# Minibinder interface with an Anaeromyxobacter DUF4265 domain-containing protein

Target: MTVELEAAEGLVRVRVPLDRSPGEPGPAEDWIWAEPLGSGRFRVESCPFFAYGVSRDDVVSAAGAEGEESPRLEHVVEKGGHRTLRLALGPGAELGARPVQGLLERLLEVGCTHELLRPKIVAIDVPPEADLALVAELLQERAREGTLLWEWADPMPC

Starting minibinder: MSERRRRLIIKELIRVLEAMVETVKQILEVIKQGPRSPANRRRIAELIKKLVKFFFFAMYLIDLLEDEDEEDSDTPWSEDDYLLRERR

All structures and binding outcomes below came from prediction, and none was measured.

## Helix 1 and the aromatic face of helix 2

Step 1 made E12F+F55W+Y82M in the binder. E12 had rested on target P25 and hydrogen-bonded to the G26 backbone, while F55 had touched target L149, and Y82 target P27 and F50. The prediction was a large regression from the starting design. No reliable pose emerged, so the responsible mutation could not be identified.

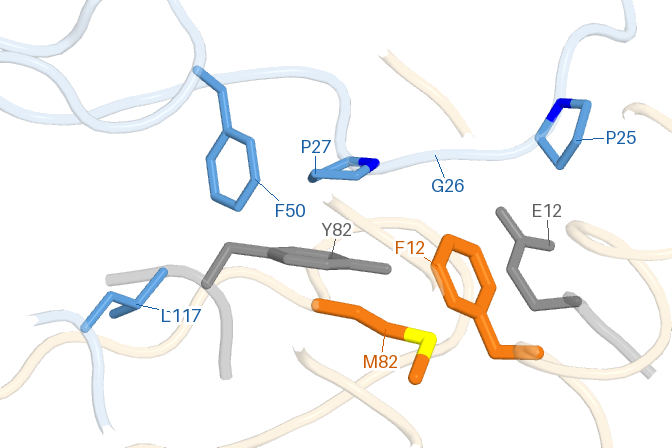
E12F and Y82M near target P25, G26, P27 and F50, with old side chains gray, new ones orange and target residues blue. Here and below, any dashes link polar atoms that lie close in one sampled model; a bond that most other predictions lack is treated as absent in the text.

Step 2 tried A19I+F56H+R87H. Binder A19 had touched target P25, and F56 had lain against target R86, L87, A88, W150 and E151. Binder R87 had hydrogen-bonded to the target's E45 backbone, close to the like-charged target R56. The variant was expected to come out far behind the working design, still the starting sequence. Its placement was uncertain. The smaller, more polar histidine may have suited F56's site poorly.

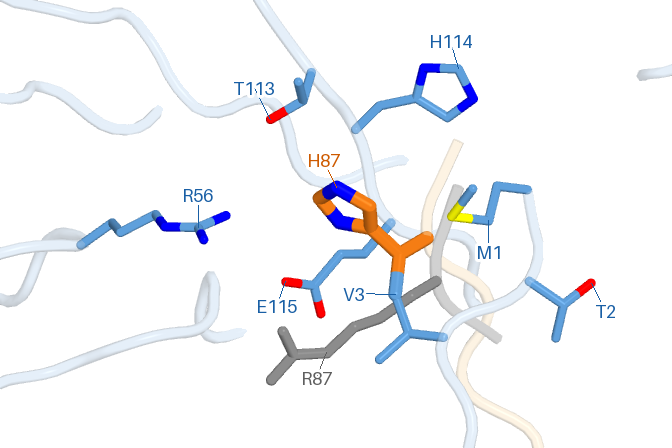
R87H near target R56, H114 and E115.

Step 3 modeled F56Y+Y82L+R88M, replacing F56 on the target's strands, Y82 against target P27 and F50, and R88 against target L116. It appeared to impair binding severely. The model settled on no convincing complex. Position 56 may have lacked room for a hydroxyl, although either accompanying mutation could have been responsible.

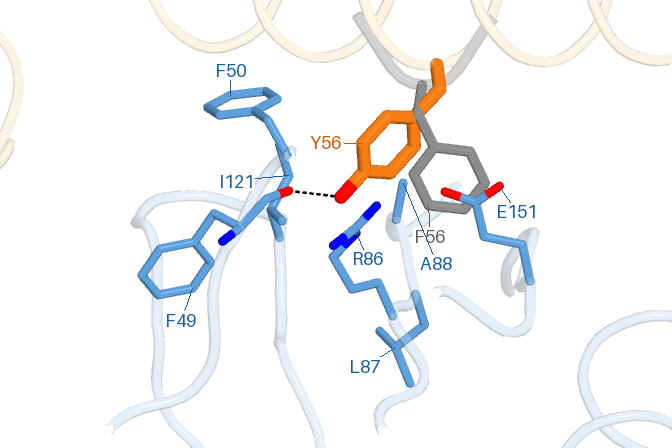
F56Y among target R86, L87, A88 and E151.

Step 4 made E12L alone, removing the glutamate that met target P25 and G26. The binder was predicted to hold on more loosely than the working design. L12 found no lasting partner, and binder K53, F56 and Y60 lost touch with target Y52, W150 and I121, respectively. Leucine's side chain cannot hydrogen-bond, and the link to G26 may have steadied this particular pose.

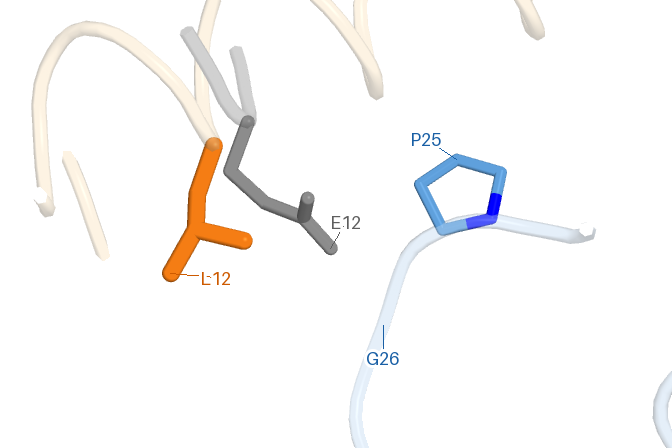
E12L beside target P25 and G26.

## The target's E24 and R118 regions

Step 5 combined E12A+K50R+E66G. Besides E12's contacts, this affected binder K50, which had only grazed target E24, and E66, which had formed a salt bridge with target K120. The variant underperformed the working design in the prediction. A12 and G66 made no stable contacts, and R50 still only brushed E24. Losing polar links at both ends of the interface was a plausible cause.

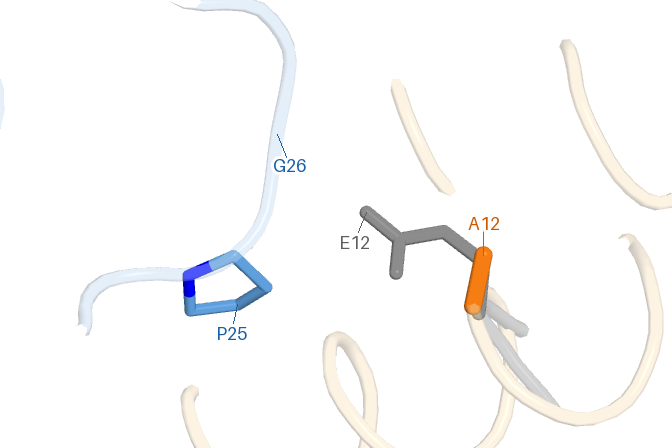
E12A beside target P25 and G26.

Step 6 made K50R+W77S+E79K. Binder K50 had lain at the edge of target E24, and neither W77 nor E79 had engaged the target consistently. This was a predicted improvement, and it became the working design. R50 now formed a salt bridge with E24, while S77 and K79 stayed unengaged. Arginine's reach may have helped, but it had made no such bridge in step 5, so the credit belonged to the combination.

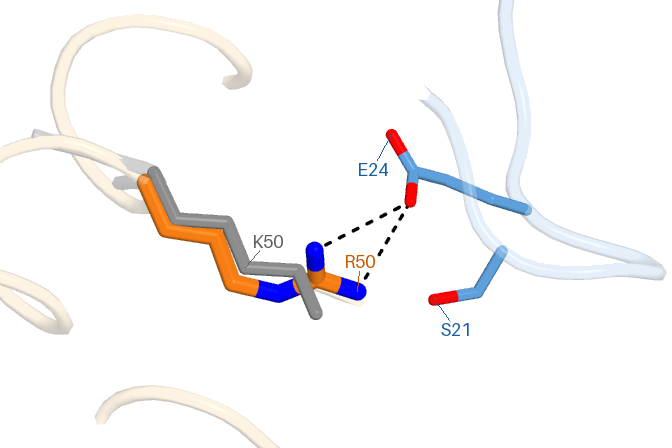
K50R near target S21 and E24.

Step 7 tried R50Q+K53R+R87Q. Binder R50 and K53 had both paired with target E24, K53 also touching target Y52, and R87 had contacted target E45, S46 and E115. The variant was expected to fall behind the working design. The pose shifted, and both glutamines lacked steady partners. R53 kept the E24 bridge but not the Y52 contact, and binder D63 lost its bridge to target R118. Weaker charge pairing probably contributed.

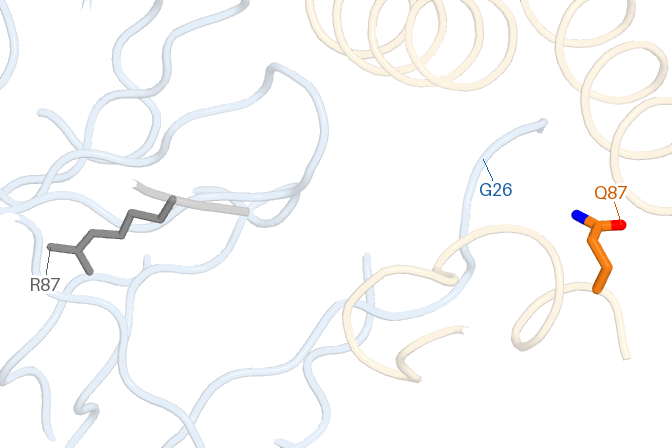
R87Q near target G26, with the old binder overlaid on the new pose.

Step 8 modeled R50H+Y60R+R88A. Binder R50 had bridged to target E24, Y60 had nestled against target F50, L117, R118 and I121, and R88 had touched target L116. Binding appeared greatly impaired, and no trustworthy pose resulted. Arginine at 60 would have brought positive charge into a largely hydrophobic patch beside R118, one likely difficulty among these mutations.

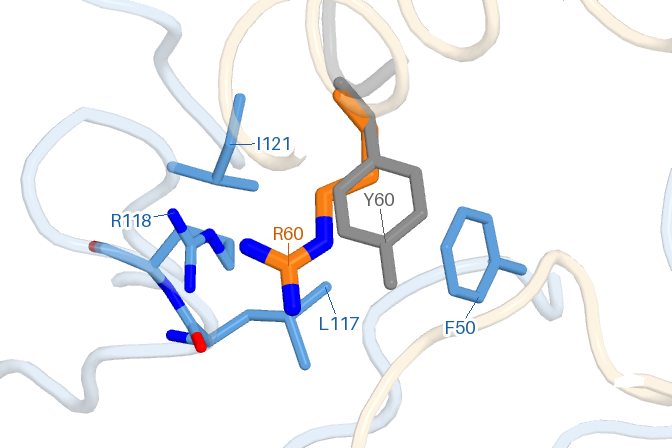
Y60R by target F50, L117, R118 and I121, with the variant overlaid on the earlier pose.

## The target's strands and proline-rich loop

Step 9 made E12R+F56I+E66R. Binder E12 had met target P25 and G26, F56 had covered target R86 to A88 and E151, and E66 now only skimmed target K120. The predicted hold was far looser than the working design's. No dependable pose was found. Every replacement of F56 had accompanied such a collapse, suggesting a preference for its flat, nonpolar ring, though none was tested alone.

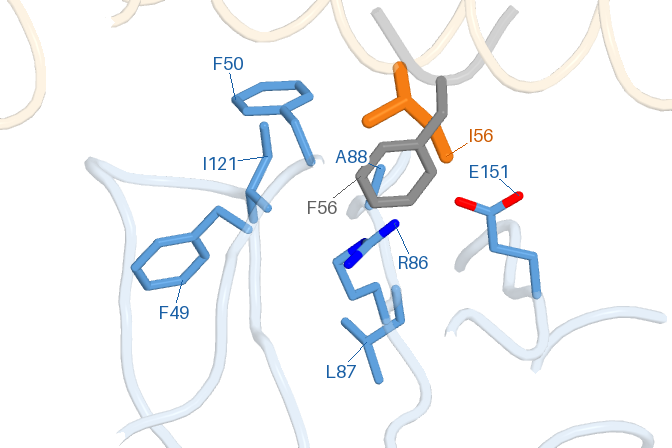
F56I among target R86, L87, A88 and E151.

Step 10 made F57I, replacing a ring that had leaned on target G26, P27 and F50. In the prediction it performed about like the working design, and it was not kept. I57 reached the same residues, suggesting that hydrophobic bulk sufficed here. The pose shifted, bringing binder K79 onto target D30 and W31 without an evident net benefit.

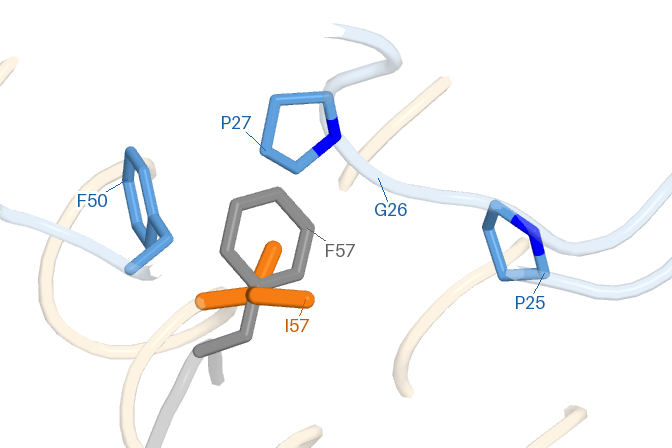
F57I against target G26, P27 and F50.

Step 11 combined F55Y+F57Y+R87F. Binder F55 had touched target L149, F57 target G26, P27 and F50, and R87 target E45, S46 and E115. The result was a predicted improvement and became the working design. Both tyrosines kept their packing, and Y57 added target P25 and a hydrogen bond to the G26 backbone. F87 had no steady partner. In a shifted pose, binder K79 engaged target D30 and W31. The new hydrogen bond, or removing an arginine from near target R56, may have helped, but neither was isolated.

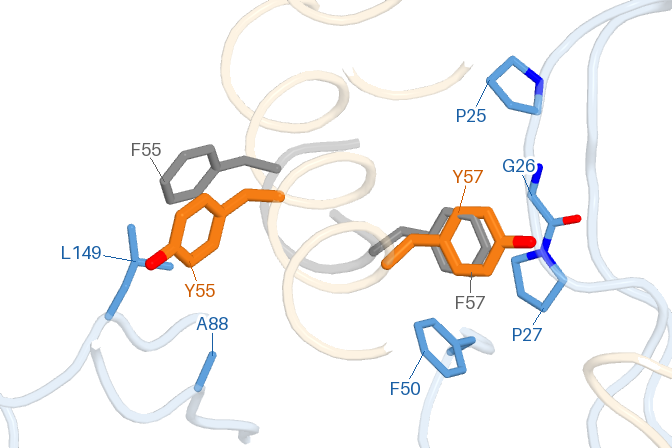
F57Y and F55Y near target P25, G26, P27, F50 and L149.

## The interface rim and helix 3

Step 12 tried K53N+D67N+K79E. These binder residues had formed salt bridges with target E24, R118 and D30, respectively. The variant was expected to come out roughly level with the working design, which stayed unchanged. N67 hardly reached R118 and E79 disengaged, but N53 hydrogen-bonded to target Y52 and the F50 backbone. Those bonds may have offset the lost bridges.

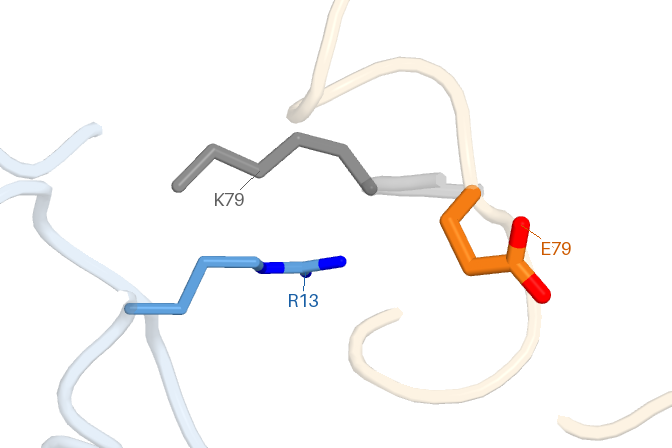
K79E near target R13, with the old binder overlaid on the new pose.

Step 13 modeled E12W, again replacing the glutamate at target P25 and G26. It appeared to enhance binding and was carried forward. W12 itself made no persistent contact. Binder K53 gained a hydrogen bond to the target's D19 backbone and Y82 engaged target E29 and D30, while Y57 lost its bond to G26. The effect was presumably indirect, and the contacts did not explain why tryptophan helped here when leucine had hurt the starting design.

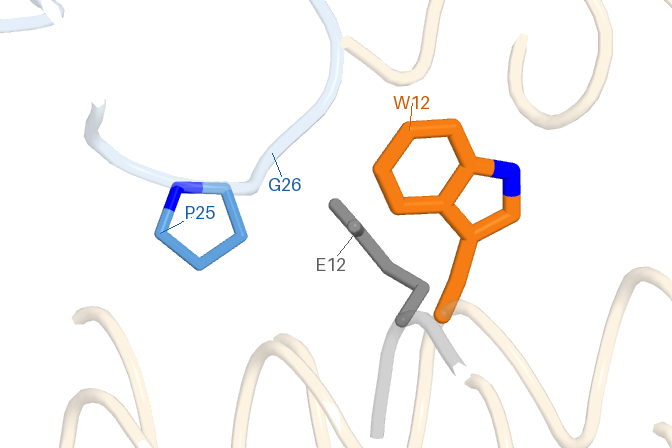
E12W beside target P25 and G26.

Step 14 made R85Q. Binder R85 had initially engaged target D30 and W31 but by now had no regular partner. The predicted hold was about as tight as the working design's, and the mutation was not adopted. Q85 was equally unengaged, which probably explained the indifference.

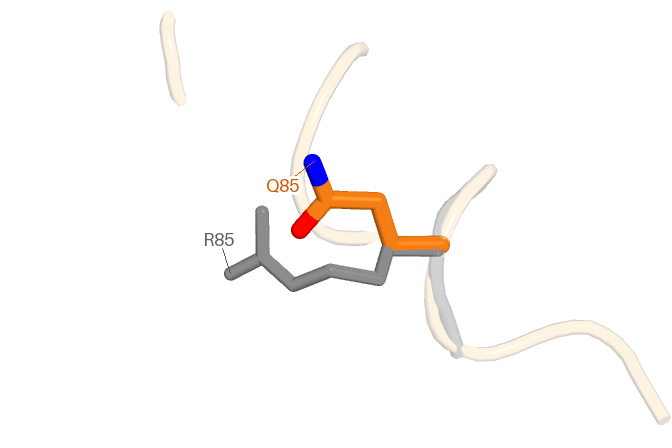
R85Q, with no target residue close enough to draw.

Step 15 made V16T+M59W+L83S. Binder V16 had touched target P25, M59 target A88, and L83 target P27, D30, F50 and L117. The variant badly underperformed the working design in the prediction. No credible pose remained. Serine may have stripped away L83's hydrophobic packing, or tryptophan may have crowded A88.

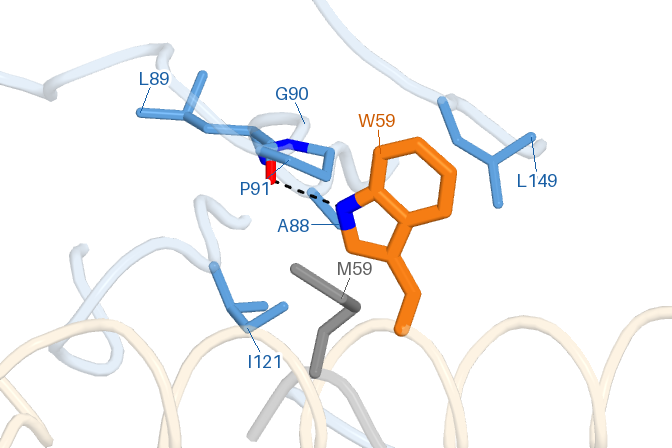
M59W near target A88, L89, I121 and L149.

## The resulting interface

The best design came from step 13 and carried E12W+K50R+F55Y+F57Y+W77S+E79K+R87F. It had a confidently modeled interface and was predicted to bind far better than the start.

Final sequence: MSERRRRLIIKWLIRVLEAMVETVKQILEVIKQGPRSPANRRRIAELIKRLVKFYFYAMYLIDLLEDEDEEDSDTPSSKDDYLLREFR

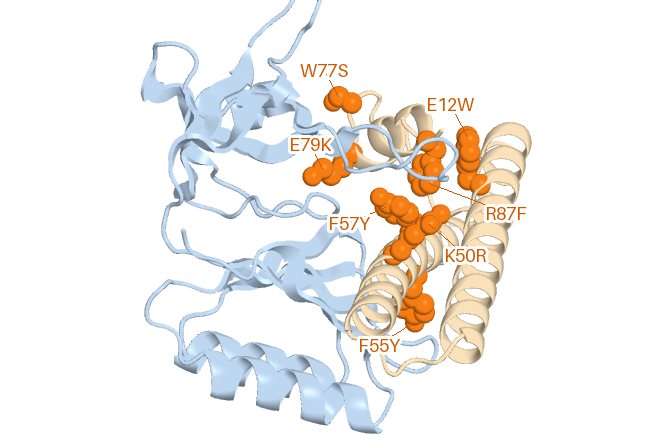
The final complex, with the target pale blue, the binder pale orange and mutated side chains as orange spheres.

The predictions favored a hydrophobic face on binder helix 2: F56 on the target's strands around A88, Y60 between target F50 and L117, and an aromatic or aliphatic residue at 57 against target P27. Binder V16, A19 and F54 covered target P25, L83 packed on target P27 and F50, and F87 ended up against target G26 and P27. Tryptophan was favored at binder position 12 despite lacking steady contact.

Around this core, the favored design paired binder R50 and K53 with target E24, K79 with target D30, and D63, D67 and D80 with target R118, although the bridges from 53, 67 and 79 appeared replaceable as a group. The predictions argued against replacing F56, putting positive charge at 60, losing it at 50, or combining bulk at 59 with polar residues at 16 and 83. Each of these warnings came from combined mutations and remained an inference.